The target is a phage tail assembly protein from Elstera, possibly a single domain of it.

Target sequence: MDKLTYTLETPVQFTASRRVEELRFRSELKAGDLERLDRAEGRIGGTFQILAALSGEPVELIRALSAQDYLKIVEFLRPFCHPFLGTGAS

Starting minibinder sequence: SEERERIEDYIEYLQEAIEEGKVREKLGISEGNREDVIEQLREYLESIEDEELREQFRRVLREVVRAAQ

The two are predicted to dock like this:
Amino acid sequence: MDKLTYTLETPVQFTASRRVEELRFRSELKAGDLERLDRAEGRIGGTFQILAALSGEPVELIRALSAQDYLKIVEFLRPFCHPFLGTGAS
Amino acid sequence: SEERERIEDYIEYLQEAIEEGKVREKLGISEGNREDVIEQLREYLESIEDEELREQFRRVLREVVRAAQ
Repeated sequence: MDKLTYTLETPVQFTASRRVEELRFRSELKAGDLERLDRAEGRIGGTFQILAALSGEPVELIRALSAQDYLKIVEFLRPFCHPFLGTGAS
Repeated sequence: SEERERIEDYIEYLQEAIEEGKVREKLGISEGNREDVIEQLREYLESIEDEELREQFRRVLREVVRAAQ
């Protein structure tokens, strides 16, 4: 199964030793991924959890994305995960 | 492995947050979500298969819990 790769416009310095310049996402959600929504705050919090689940990255890294990259990633993934991406754009 | 590196990076992230005194800020902890954030970290801990990394994460998590009160 192919991974979807998005190159960040604004790289994230996650730790002193890890600079993130791209994220790789699964193209399909699994039912277990939806469990993360139970503890999410609001629609945006739910979207953060979905992006974390699809990328395998900690939610804190997703939260550190620039707003521009976040919005572009949501649009990038919309064809695959529309019902669970809660930016209100659809 | 890629998974091992991700776990090690997360441990480093938490250690940096502790060292800088910014645990609440970096984990997005507020009064209303503290228990939920901590529970998410405990679930992550239990997902770690490597015993050594799991023990490292557990040790860091204890410090996170202390700092989040």

All structures and binding outcomes described here were computed by a predictive model, not measured.

The first mutant changed binder glutamate 16 to serine and leucine 27 to asparagine. The predicted effect was strongly negative. Glu16, on the first helix, had rested against target Thr15 and hydrogen-bonded to the backbone of target Ala16, while Leu27, on the second, had leaned on target Glu60. The mutant could not be placed reliably, and neither mutation could be blamed alone.

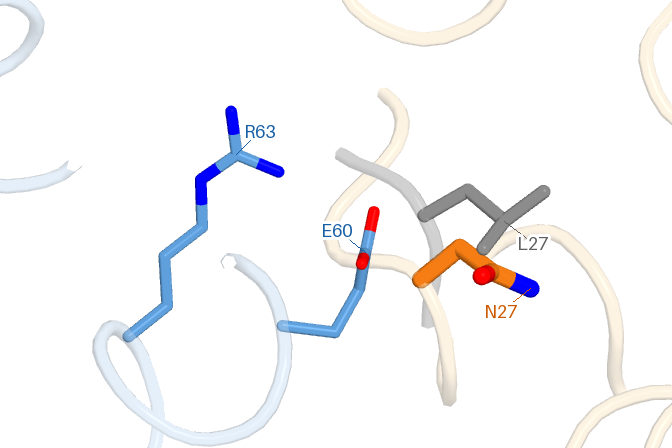
Leucine 27 to asparagine, with the old side chain in gray, the new one in orange, and target Glu60 and Arg63 in blue. The close-ups each come from a single predicted structure, whose polar contacts are dashed; the text follows the consensus of the predictions, so the two can differ.

Arginine 6 to glutamine, together with glycine 28 to glutamate, made the design far more likely to bind, by the model. Gln6 kept arginine's hydrogen bond to the backbone of target Ser55 and its contact with target Gly56, and traded a salt bridge with target Glu57 for packing and a hydrogen bond. In a binder loop, Gly28 had only grazed target Arg63, whereas Glu28 lay against it and paired with its charge. Elsewhere, binder Glu2 gained a salt bridge to target Lys3, and binder Asp36 left target Arg39. Either mutation could have driven the gain, and both entered the baseline.

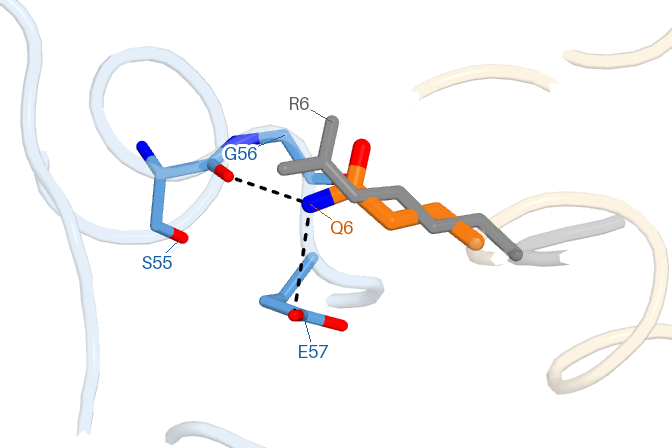
Arginine 6 to glutamine, beside target Ser55, Gly56 and Glu57.

Tyrosine 10 to phenylalanine with glutamate 43 to glutamine was computed to be highly unfavorable. Binder Tyr10 had lain across target Pro58 and Glu60, hydrogen-bonding to the latter, and Glu43, on the third helix, had formed a salt bridge with target Arg39. The mutations preserved shape but removed a hydroxyl and a charge, and no trustworthy complex emerged.

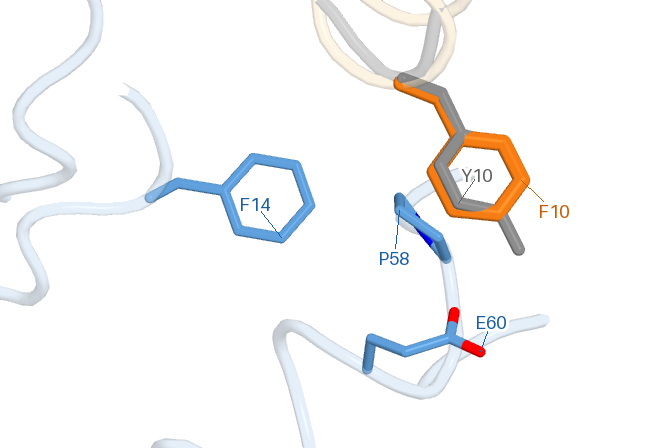
Tyrosine 10 to phenylalanine, overlaid on the baseline pose near target Phe14, Pro58 and Glu60.

Changing glutamine 6 to histidine and leucine 27 to glutamate had a large negative predicted effect, leaving the binder's position uncertain. A rigid histidine ring may not have reproduced glutamine's hydrogen bonds. Leu27 had only brushed target Glu60 and Arg63 in this baseline, but a carboxylate there might have been repelled by Glu60.

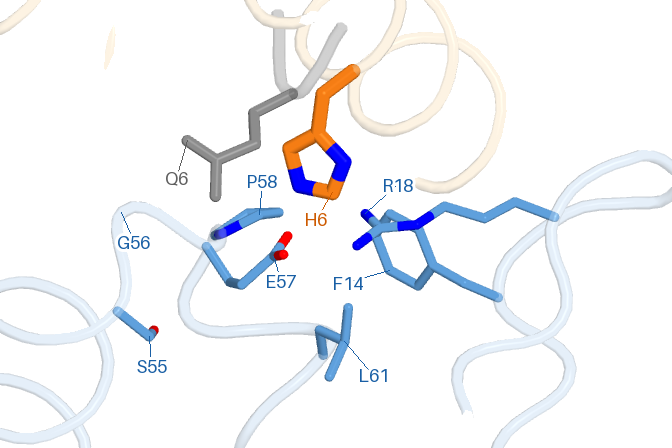
Glutamine 6 to histidine, overlaid on the baseline pose near target Ser55, Gly56, Glu57 and Pro58.

A mutant carrying glutamine 6 to leucine and tyrosine 10 to leucine was much less likely to bind, by the model, which found no convincing arrangement. Leucine side chains cannot hydrogen-bond, so losing the polar links to target Ser55, Glu57 and Glu60 was a plausible cause.

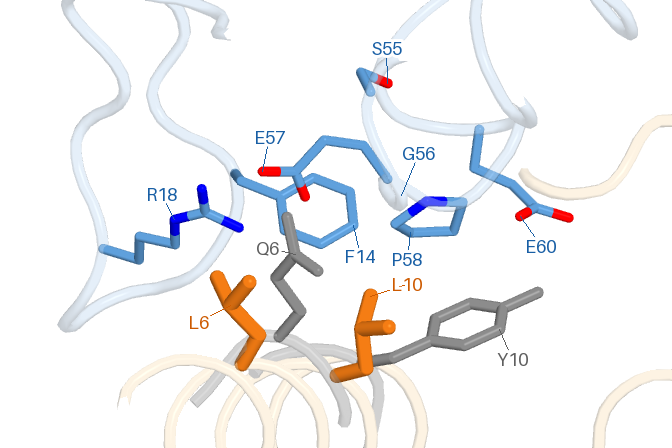
Glutamine 6 and tyrosine 10 each changed to leucine, overlaid on the baseline pose near target Ser55, Glu57, Pro58 and Glu60.

For glutamate 12 to methionine alone, the predicted effect was sharply negative. Binder Glu12 had sat against target Thr15 and hydrogen-bonded to it, as well as to the side chain and backbone of target Ser17. The mutant had no dependable placement, probably because methionine was a poor substitute for a carboxylate among these polar groups.

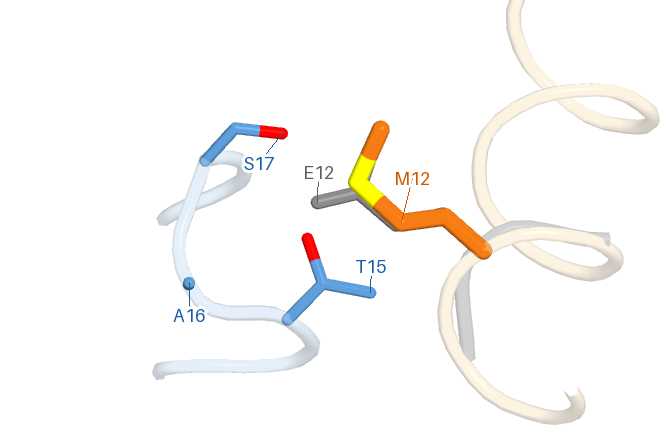
Glutamate 12 to methionine, overlaid on the baseline pose near target Thr15, Ala16 and Ser17.

Glutamate 12 to glutamine, paired with tyrosine 13 to methionine, was computed to be very unfavorable, and the binding geometry was unresolved. Binder Tyr13 had spread its ring over target Phe14, Thr15 and Glu60. Flexible methionine may have covered that surface poorly, or neutral glutamine may have weakened the hydrogen bonds at position 12.

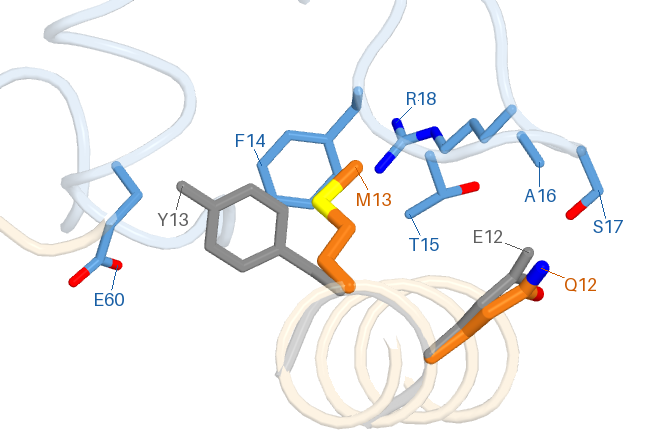
Glutamate 12 to glutamine and tyrosine 13 to methionine, overlaid on the baseline pose near target Phe14, Thr15, Ser17 and Glu60.

With glutamine 6 to asparagine and tyrosine 10 to leucine, binding became far less likely by the model, and no reliable complex was found. Asparagine retained the amide but was one carbon shorter, perhaps too short to reach target Ser55 and Glu57. The loss of the tyrosine could equally have been responsible.

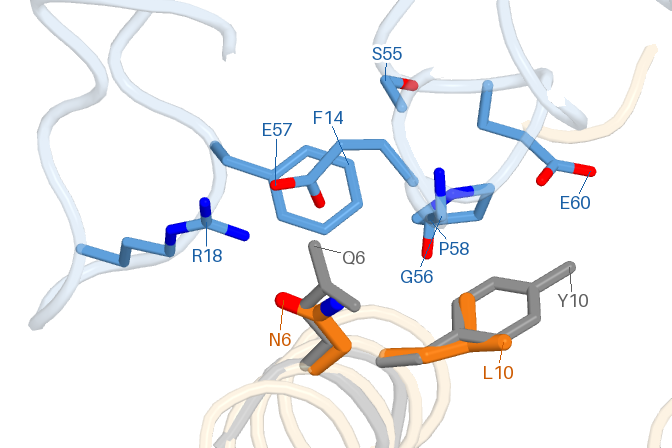
Glutamine 6 to asparagine and tyrosine 10 to leucine, overlaid on the baseline pose near target Ser55, Glu57, Pro58 and Glu60.

The next mutation was aspartate 9 to serine, and its predicted effect was strongly positive. Asp9, on the first helix, had touched target Arg18 and formed a salt bridge with it. Ser9 stayed against Arg18, now through a hydrogen bond, and also met target Phe14. Binder Glu5, one turn away, took up packing and a salt bridge with Arg18. The smaller residue seemingly allowed a closer fit while its neighbor supplied the charge. This mutant became the baseline.

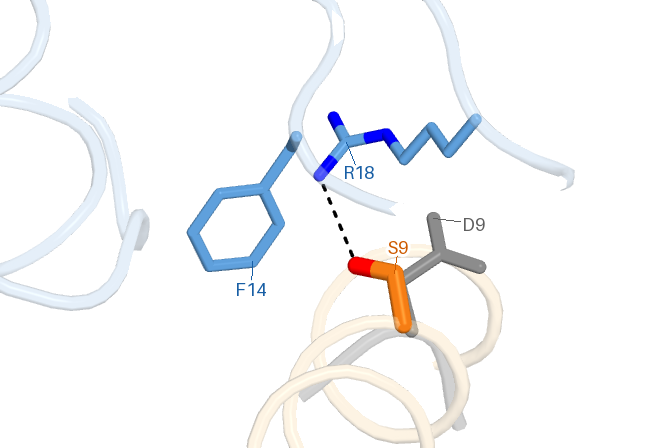
Aspartate 9 to serine, beside target Phe14 and Arg18.

Serine 9 to glutamine was computed to be highly unfavorable. Gln9 still touched and hydrogen-bonded to target Arg18, but the contact with target Phe14 disappeared. Binder Glu5 lost its hold on Arg18, and binder Glu2 lost the salt bridge it made with target Arg24 in this baseline. Neutrality was apparently not enough without small size.

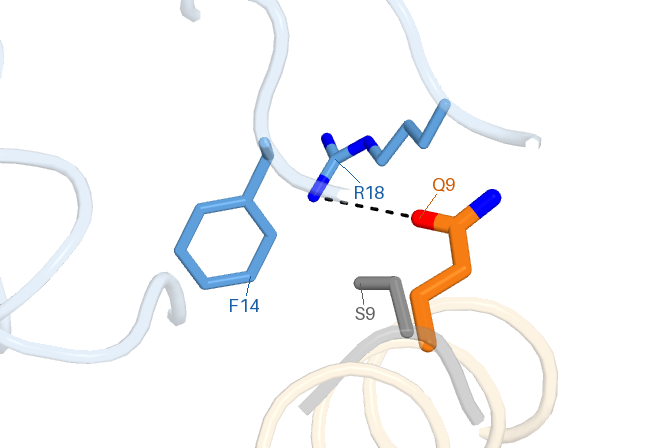
Serine 9 to glutamine, beside target Phe14 and Arg18.

Returning glutamine 6 to arginine while changing tyrosine 10 to arginine left the design much less likely to bind, by the model. Binder Arg6 and Arg10 formed salt bridges with target Glu57 and Glu60, respectively. However, Arg6 came close to the like charge of target Arg18, and binder Glu28 lost its salt bridge with target Arg63. These costs may have outweighed the new pairings.

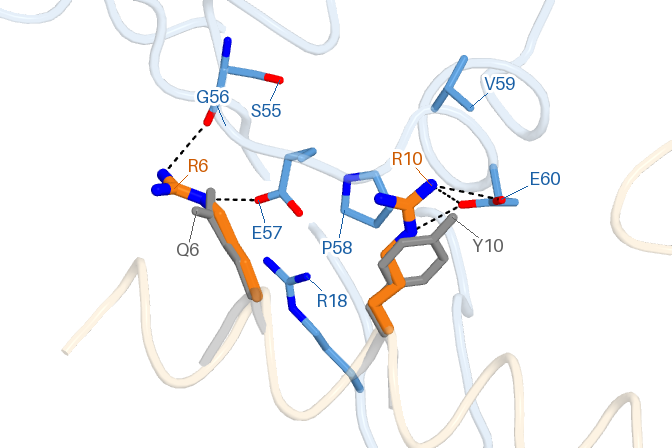
Glutamine 6 and tyrosine 10 each changed to arginine, near target Arg18, Glu57, Pro58 and Glu60.

On its own, tyrosine 10 to leucine had a large negative predicted effect. Leu10 still met target Pro58 but neither touched nor hydrogen-bonded to target Glu60, and binder Glu28 parted from target Arg63. A new hydrogen bond from binder Gln40 to the backbone of target Arg39 did not compensate. This suggested that Leu10 had also hurt the earlier double mutants containing it.

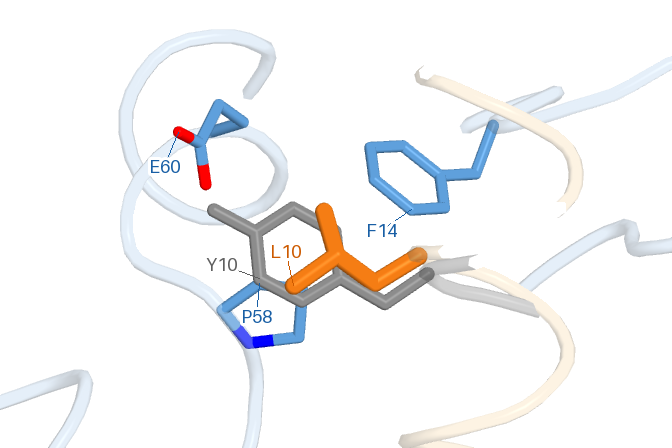
Tyrosine 10 to leucine, beside target Phe14, Pro58 and Glu60.

Glutamate 2 to aspartate was computed to be roughly neutral. The shorter side chain, near the start of the first helix, preserved the salt bridge with target Arg24. The baseline kept Glu2.

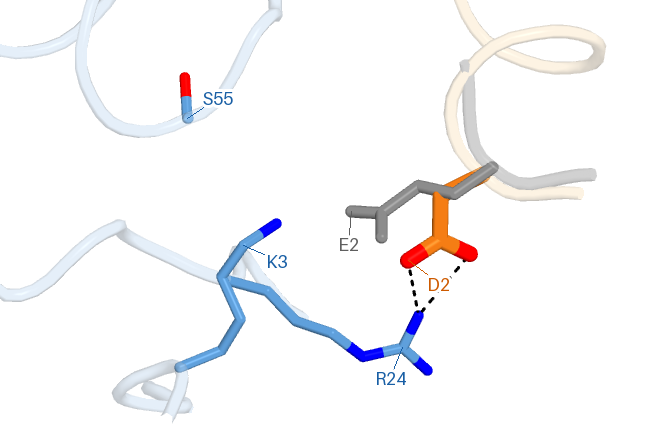
Glutamate 2 to aspartate, near target Lys3, Arg24 and Ser55.

For serine 9 to glutamate with leucine 27 to glycine, the predicted effect was heavily negative, with no credible docking. Glu9 may have been too long for the space by target Phe14 and Arg18. Glycine removed the side chain that had rested on target Glu60, and might also have loosened the second helix.

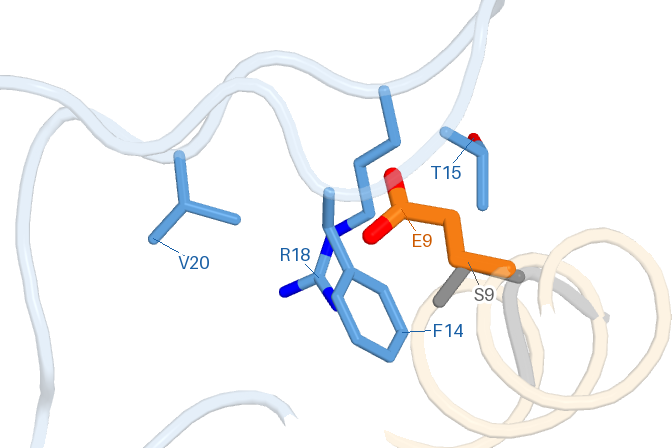
Serine 9 to glutamate, overlaid on the baseline pose near target Phe14, Thr15, Arg18 and Val20.

Glutamate 2 to arginine left the design about as likely to bind, by the model, and was not kept. Arg2 exchanged the salt bridge to target Arg24 for one to target Glu22, and lay against Arg24 despite the like charges on it and target Arg18. Gains and losses apparently balanced.

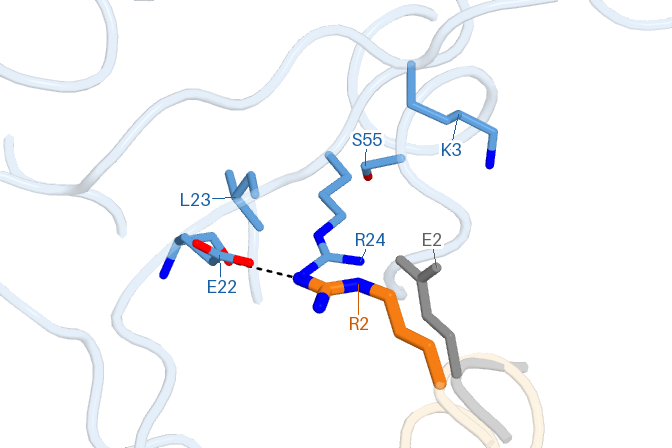
Glutamate 2 to arginine, near target Lys3, Glu22 and Arg24.

Glutamate 16 to tyrosine was computed to be very unfavorable. Tyr16 found no lasting partner, giving up the contact with target Thr15 and the backbone hydrogen bond to target Ala16. Binder Glu5 also lost its salt bridge to target Arg18. The bulky ring probably did not suit the site glutamate had occupied.

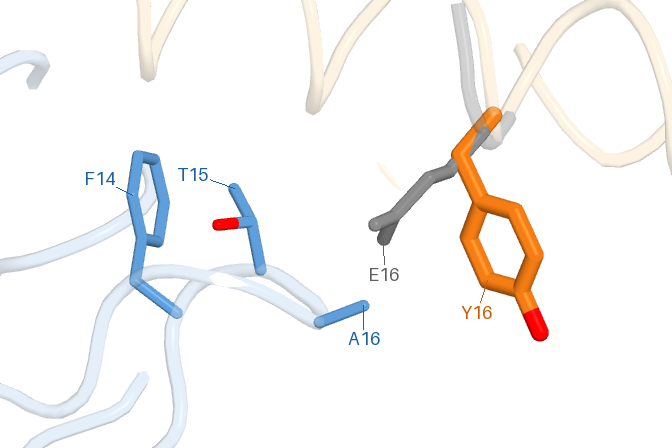
Glutamate 16 to tyrosine, beside target Phe14, Thr15 and Ala16.

The best design combined arginine 6 to glutamine, aspartate 9 to serine and glycine 28 to glutamate. By the model, it was far more likely to bind than the start, and its interface was predicted with confidence.

Final sequence: SEEREQIESYIEYLQEAIEEGKVREKLEISEGNREDVIEQLREYLESIEDEELREQFRRVLREVVRAAQ

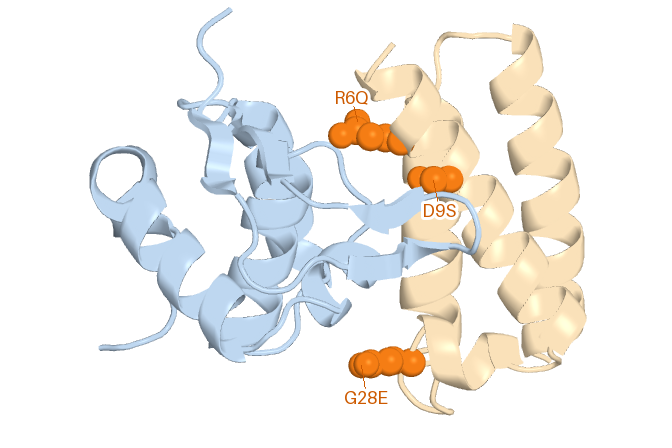
The final complex, with the target in pale blue, the binder in pale orange, and binder Gln6, Ser9 and Glu28 as orange spheres.

The predictions favored a binder whose first helix carried the interface. Along target Phe14 to Arg18, they favored a small polar serine at binder position 9, glutamate at 5 to pair with Arg18, and glutamates at 12 and 16 to accept hydrogen bonds. Along target Ser55 to Glu60, they favored tyrosine at binder position 10, offering both a ring and a hydroxyl. The binder's Gln6 amide, Tyr13 ring and Leu27 packing also appeared useful, as did its Glu28 and Glu43 opposite target Arg63 and Arg39, although each was changed only in double mutants. Binder position 2 tolerated either charge. The predictions disfavored longer side chains at 9, leucine at 10, methionine at 12 and tyrosine at 16, and suggested judging any salt bridge together with its effect on neighboring contacts.